The starting design was a 64-residue helical minibinder directed at a response regulatory domain-containing protein from Sporocytophaga.

Target sequence: MKMNCVLLVDDDRVSNFITEKVLNGMGVTSMVTTAYDGKKGLDYIKYQCTDDLGTCPDLILLDINMPLIDGREFVDRYHKIPRQKESVIVVLSATELPDAEKAELRNAGVSEFLVKPLNADKINDIVQKYFVLEE

Starting design: SYRALLEVLADFPDEDFAEFARLAHRSLLEKARAAGLLEELRPAIEQEMRDITRDRRAIQRARQ

Co-folded model of the target and the binder:
């Protein structure tokens, strides 16, 4: 597998279902886990990233428009959690984000931005860029 | 967009699409209920689910 664990942080159950099926159908990750709000997503990182036993996410797919803890606050809090490895953070949105907002999120540590729904091509682009060993 | 969704759903096996359809239908009904509009919106929700099913199959046929 190119990845051991992918964490979906999104309150939309239909979106999570689509993304999980696409990921599993591609066979690119051993595990997909879901947090239905930002607090639970941060708790998952806190409890699962003290070691690297395959449950600390390689990739975080983060919905920007969550209630309570939005995507920017998630990213800021994520960087304050002690971790044994760094996750690639990809922000998801229903529509294309403005360039200024992308720039702010990238400065905060977001790697990529994708518009929902995810499909095999979009996920493959992430895998090729961040999870394929050269040579 | 609606077309982008259909393209993803067209790649699903029928059993995965059936599970998607059940979840989407329930989600739409729950949102309508929460808004106090369940009986008003139910026919439109049912039609949307039929449209998605029909349109997915049309994409699958066009790919053959």
């Amino acid at each position: 597998m190119k990845m051991n664990c992918v964490l979906l942080v999104d309150d939309d159950r239909v979106s999570n279902f689509i993304t999980e099926k696409v990921l599993n159908g591609m066979g690119v990750t051993s595990m997909v886990t879901t947090a239905y709000d930002g607090k639970k997503g941060l708790d998952y990182i806190k409890y699962q990233c003290t070691d690297d036993l395959g449950t600390c996410p390689d990739l975080i797919l983060l919905d920007i428009n969550m209630p309570l803890i939005d995507g920017r606050e998630f990213v800021d809090r994520y960087h304050k959690i002690p971790r044994q490895k760094e996750s690639v953070i990809v922000v998801l949105s229903a529509t294309e984000l403005p360039d200024a907002e992308k720039a702010e999120l990238r400065n905060a540590g977001v790697s990529e931005f994708l518009v929902k729904p995810l499909n095999a091509d979009k996920i493959n682009d992430i895998v090729q860029k961040y999870f394929v060993l050269e040579e | 967009s609606y077309r982008a969704l259909l393209e993803v759903l067209a790649d699903f096996p029928d059993e995965d699409f059936a599970e998607f359809a059940r979840l989407a239908h329930r989600s739409l009904l729950e949102k309508a209920r929460a808004a106090g509009l369940l009986e008003e919106l139910r026919p439109a929700i049912e039609q949307e689910m039929r449209d998605i099913t029909r349109d997915r199959r049309a994409i699958q046929r066009a790919r053959q």

The binder's first helix lay against a target loop, with Ala4 on Pro117 and Val8 on Asn119. Its connecting loop and second helix, through Phe12, Asp16, Glu19, Phe20 and Leu23, covered a helical patch formed by the target's Val14, Phe17, Ile18 and Lys21. All structures and binding changes described here were computed by a model, not measured.

The first candidate changed Phe12 to Leu in the binder's loop, where the ring rested on the target's Ile18 and Lys21. This was predicted to be strongly deleterious, and the model could not place the binder with confidence. Leucine is also hydrophobic, so the broad, flat ring probably supplied packing that a smaller side chain could not.

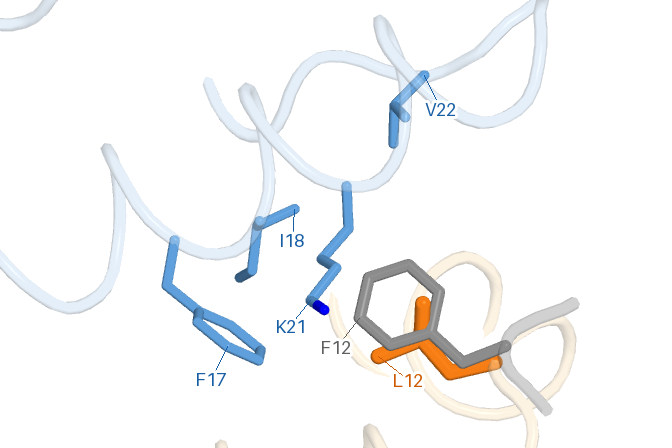
Phe12 to Leu near the target's Phe17, Ile18, Lys21 and Val22, with the old side chain gray, the new one orange and target residues blue. Here and below, any dashes link polar atoms that lie close in one sampled model; only those that persist from model to model count as bonds in the text.

Glu19 to Ala shortened a second-helix residue that lay against the target's Phe17. The candidate was a poorer predicted binder. Alanine still touched Phe17, but its methyl group may have covered less of the ring than the glutamate's carbon chain had.

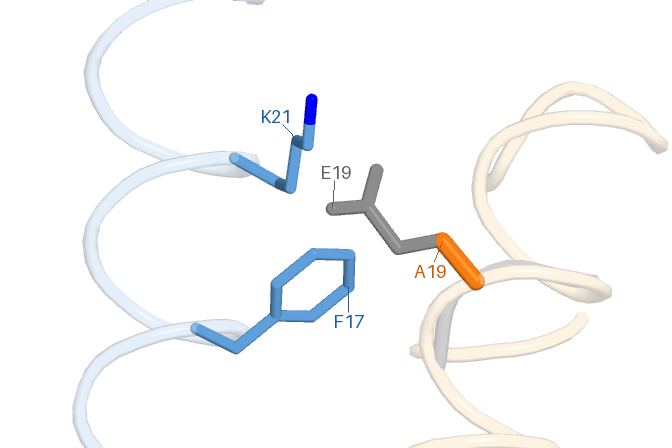
Glu19 to Ala beside the target's Phe17 and Lys21.

Phe20 to Tyr added a hydroxyl to the ring that sat on the target's Val14, Phe17 and Ile18. The replacement was predicted to be neutral and was not kept. Tyrosine retained those partners, and the binder's Val8 now also reached Pro117. The shared aromatic ring presumably did the same job in both.

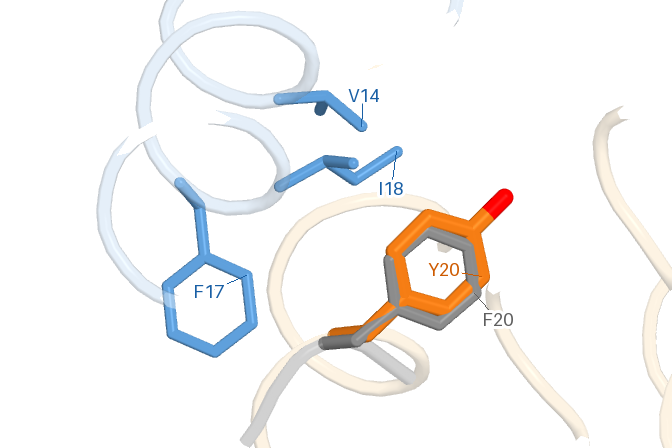
Phe20 to Tyr with the target's Val14, Phe17 and Ile18.

In the first helix, Val8 to Leu enlarged the side chain touching the target's Asn119. By the model, this candidate was much less likely to bind. Leucine reached Ile18, Val22 and Pro117 as well as Asn119, so a lack of contacts was not the explanation. Its branch lies farther from the backbone than valine's, a shape that may have fitted poorly.

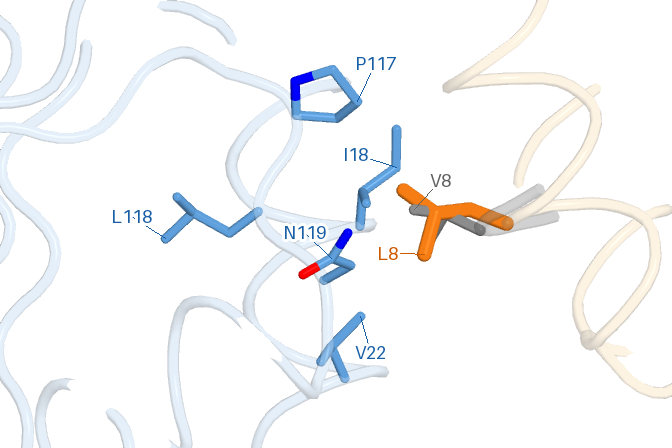
Val8 to Leu among the target's Ile18, Val22, Pro117 and Asn119.

Val8 to Ile enlarged the same Asn119 contact residue with leucine's isomer. This was predicted to be beneficial, and the candidate became the working design. Isoleucine met the target's Ile18, Pro117 and Asn119. It keeps valine's branch at the beta carbon, which probably preserved the fit while adding hydrophobic reach.

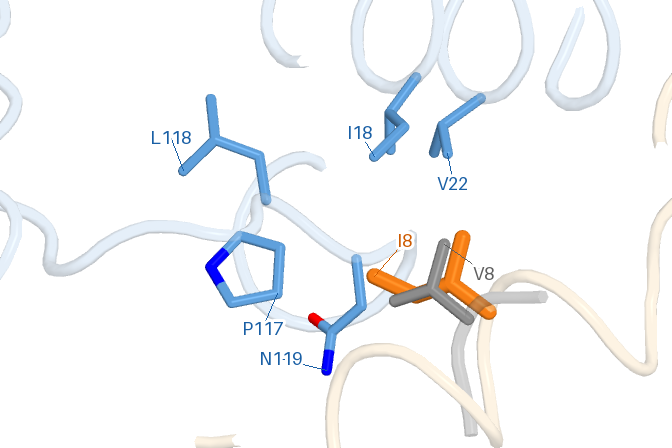
Val8 to Ile among the target's Ile18, Val22, Pro117 and Asn119.

Pro13 to Ser altered a binder loop residue that had no persistent contact with the target. The candidate was predicted to bind more tightly and took over as the working design. Serine also stayed clear of the target, so contacts did not explain the gain. Releasing proline's backbone constraint may have helped the loop settle.

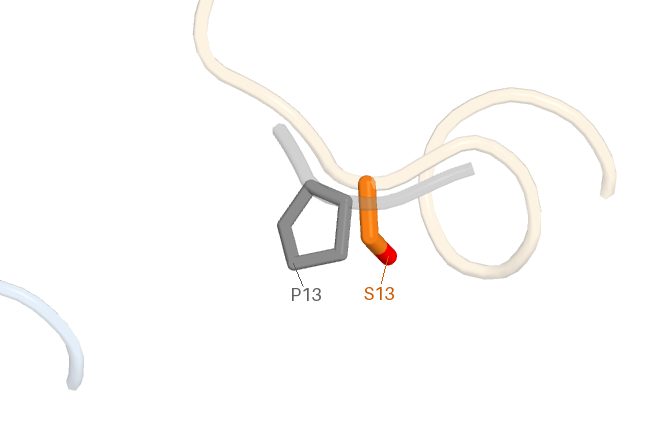
Pro13 to Ser, with no target residue near enough to be drawn.

Asp16 to Lys reversed the charge of a second-helix residue that lay against the target's Lys21 and formed a salt bridge with it. The change was predicted to be severely damaging, and no reliable bound arrangement emerged. An attraction had probably given way to repulsion between two lysines.

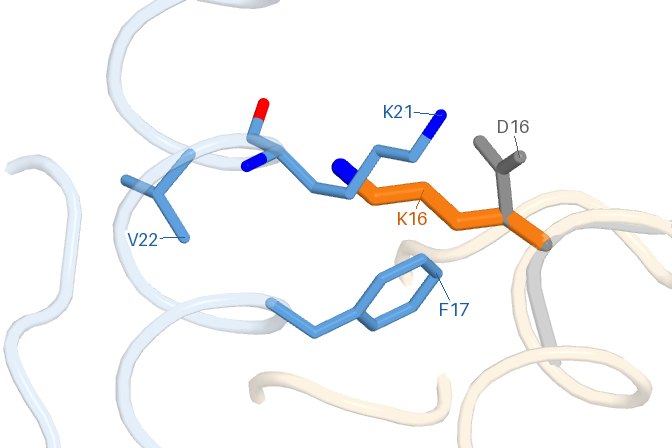
Asp16 to Lys, laid onto the earlier design's pose, with the target's Phe17, Lys21 and Val22.

Asp16 to His put a mostly uncharged ring in place of that same salt-bridging carboxylate. The result was a far poorer predicted binder. Histidine still touched the target's Lys21, and the binder's Ile8 regained a contact with Ile18 that had lapsed in the working design, but the salt bridge was gone. Both replacements thus suggested a need for negative charge here.

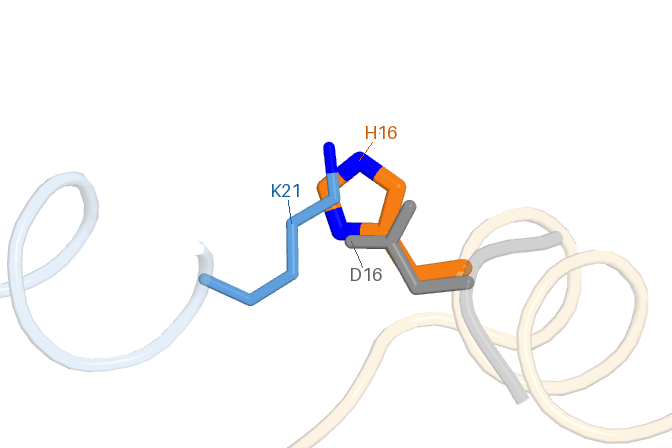
Asp16 to His beside the target's Lys21.

Ile8 to Thr introduced a smaller, polar side chain where isoleucine rested on the target's Pro117 and Asn119. The candidate was predicted to bind much more weakly. Threonine only grazed Ile18, Val22 and Asn119. Since it closely resembles valine in shape, beta branching apparently had to be combined with a nonpolar surface.

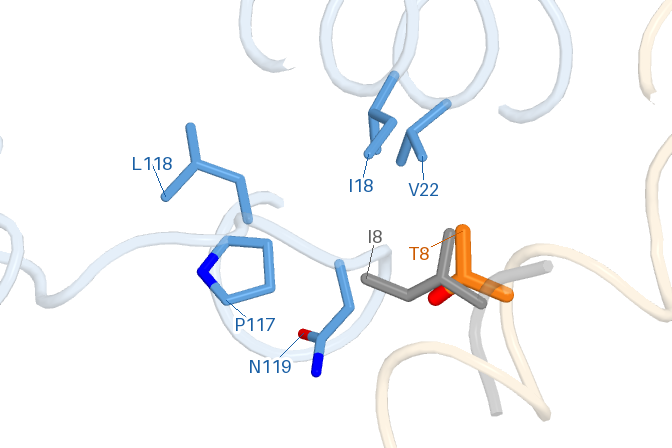
Ile8 to Thr among the target's Ile18, Val22, Pro117 and Asn119.

Farther along the second helix, Lys31 to Ile replaced a charged residue that had no lasting target contact. This was predicted to be highly deleterious. Isoleucine made no lasting contact either, leaving the loss unexplained by the interface. An effect on the binder's own helix or surface charge was possible.

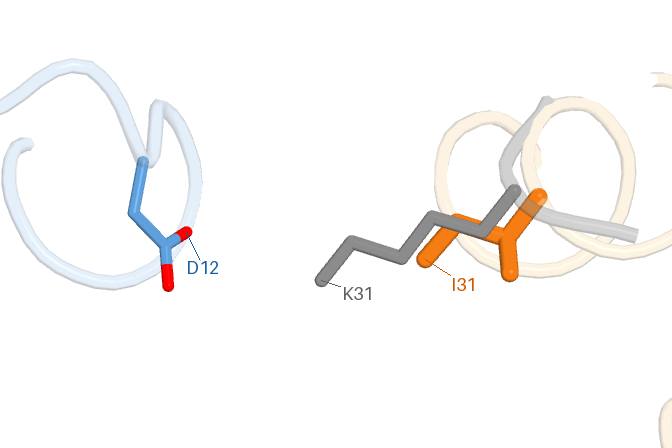
Lys31 to Ile with the target's Asp12.

Glu19 to Phe offered an aromatic ring where the glutamate touched the target's Phe17. The model made this candidate far less likely to bind. The new ring did meet Phe17, and the binder's Ile8 picked up Ile18, so the contacts gave no clear cause. A bulky, rigid side chain may have been hard to accommodate.

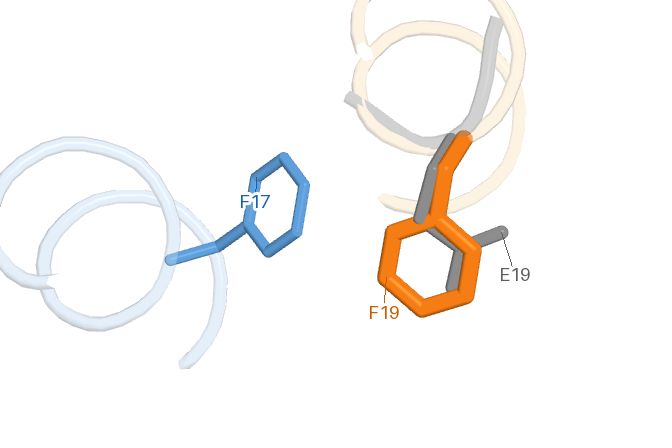
Glu19 to Phe beside the target's Phe17.

Ala4 to Glu lengthened a first-helix residue that by now only brushed the target's Pro117. The replacement was predicted to be advantageous and joined Ile8 and Ser13 in the working design. Glutamate lay against Pro117 and formed a salt bridge with the target's Lys122, while Ile8 again touched Ile18. Its carbon chain and terminal charge probably suited this pairing of a nonpolar ring with a nearby lysine.

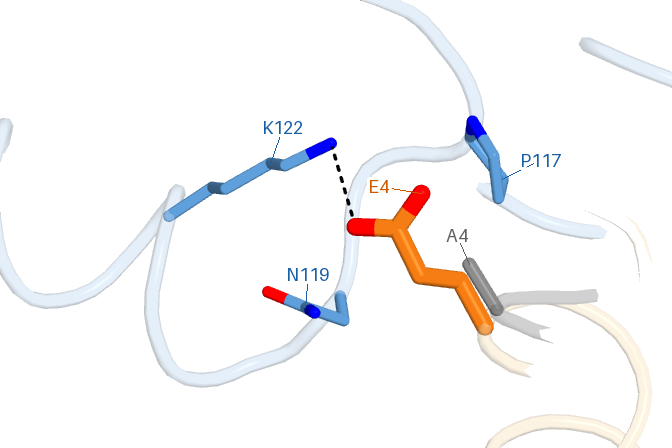
Ala4 to Glu with the target's Pro117, Asn119 and Lys122.

Ala24 to Val enlarged a second-helix residue in only glancing contact with the target's Val14. A much poorer predicted binder resulted, even though valine made fuller contact with Val14. The added bulk may have crowded the interface, or valine's lower helix propensity may have disturbed the binder.

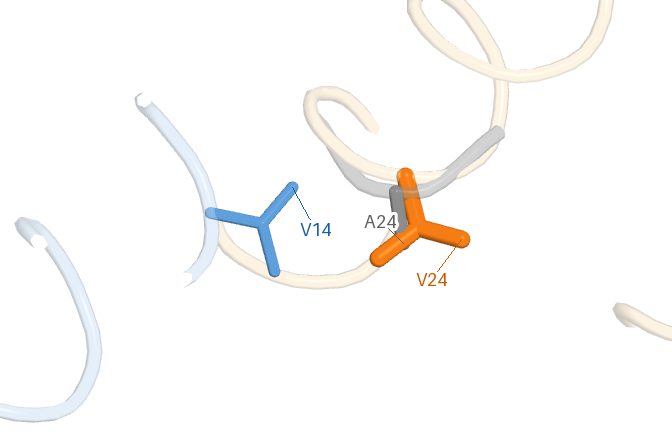
Ala24 to Val beside the target's Val14.

Asp14 to Ala removed a charge at the start of the binder's second helix, where the aspartate had no regular target partner. The change was predicted to be tolerated without gain, and the working design kept aspartate. Alanine found no partner either, consistent with a position outside the interface.

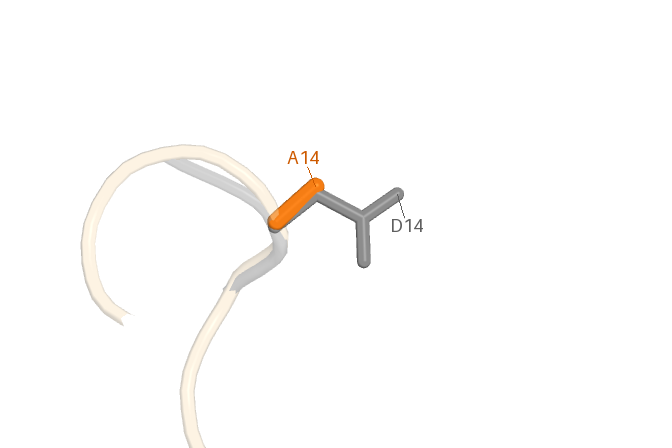
Asp14 to Ala, with no target residue close enough to be drawn.

Phe12 to Ala removed the loop's aromatic ring, which in the working design lay on the target's Phe17 and Lys21. This was predicted to be very damaging. As with leucine, the model found no dependable placement for the binder, strengthening the inference that the ring anchored the loop.

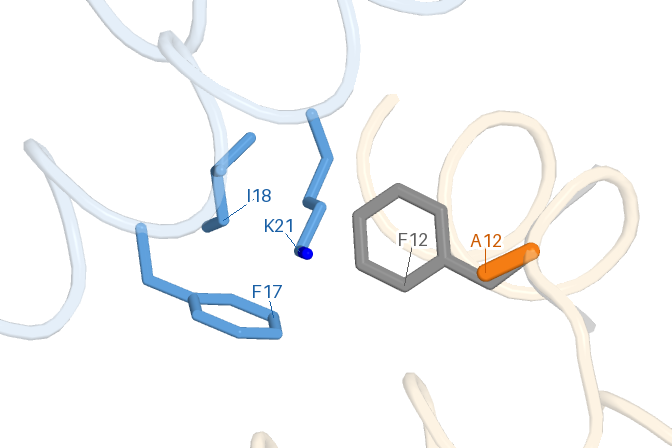
Phe12 to Ala near the target's Phe17, Ile18 and Lys21.

Glu19 to Ile exchanged the glutamate touching the target's Phe17 for a branched hydrocarbon. The replacement was predicted to be neutral and was not adopted. Isoleucine kept the Phe17 contact. Taken with alanine and phenylalanine, this suggested that intermediate size mattered more here than charge.

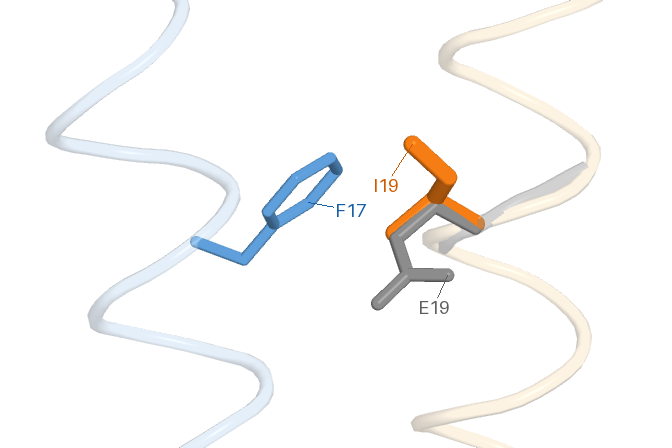
Glu19 to Ile beside the target's Phe17.

The best design overall carried Ala4 to Glu, Val8 to Ile and Pro13 to Ser. It was a far better predicted binder than the starting design, and its interface was modelled with confidence.

Final design: SYRELLEILADFSDEDFAEFARLAHRSLLEKARAAGLLEELRPAIEQEMRDITRDRRAIQRARQ

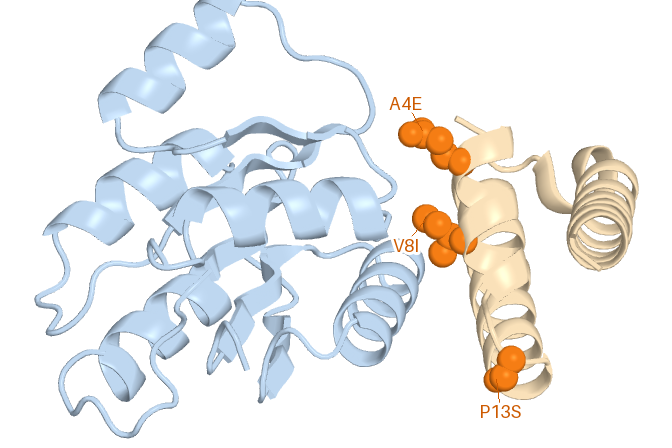
The whole final complex, with the target pale blue, the binder pale orange and the side chains that differ from the start shown as orange spheres.

The predictions favored a binder that covered the target's hydrophobic patch and paired acidic residues with nearby lysines. Binder position 12 called for an aromatic ring against Phe17 and Lys21, and position 20 accepted phenylalanine or tyrosine over Val14, Phe17 and Ile18. Position 8 did best with isoleucine, nonpolar and beta-branched, spanning Ile18, Pro117 and Asn119. Glutamate or isoleucine at position 19 suited Phe17, which was also contacted by the binder's untested Leu23. The binder's Asp16 and Glu4 supplied negative charges for the target's Lys21 and Lys122, respectively, and serine was preferred to proline at loop position 13.

The model disfavored shrinking the binder's Phe12, removing or reversing the charge at 16, and placing leucine or threonine at 8. It also argued against alanine or phenylalanine at 19, valine at 24 and isoleucine at 31. Extra contact alone was no guarantee of better predicted binding, and the favored side chains appeared to match the neighboring target surface in shape and charge.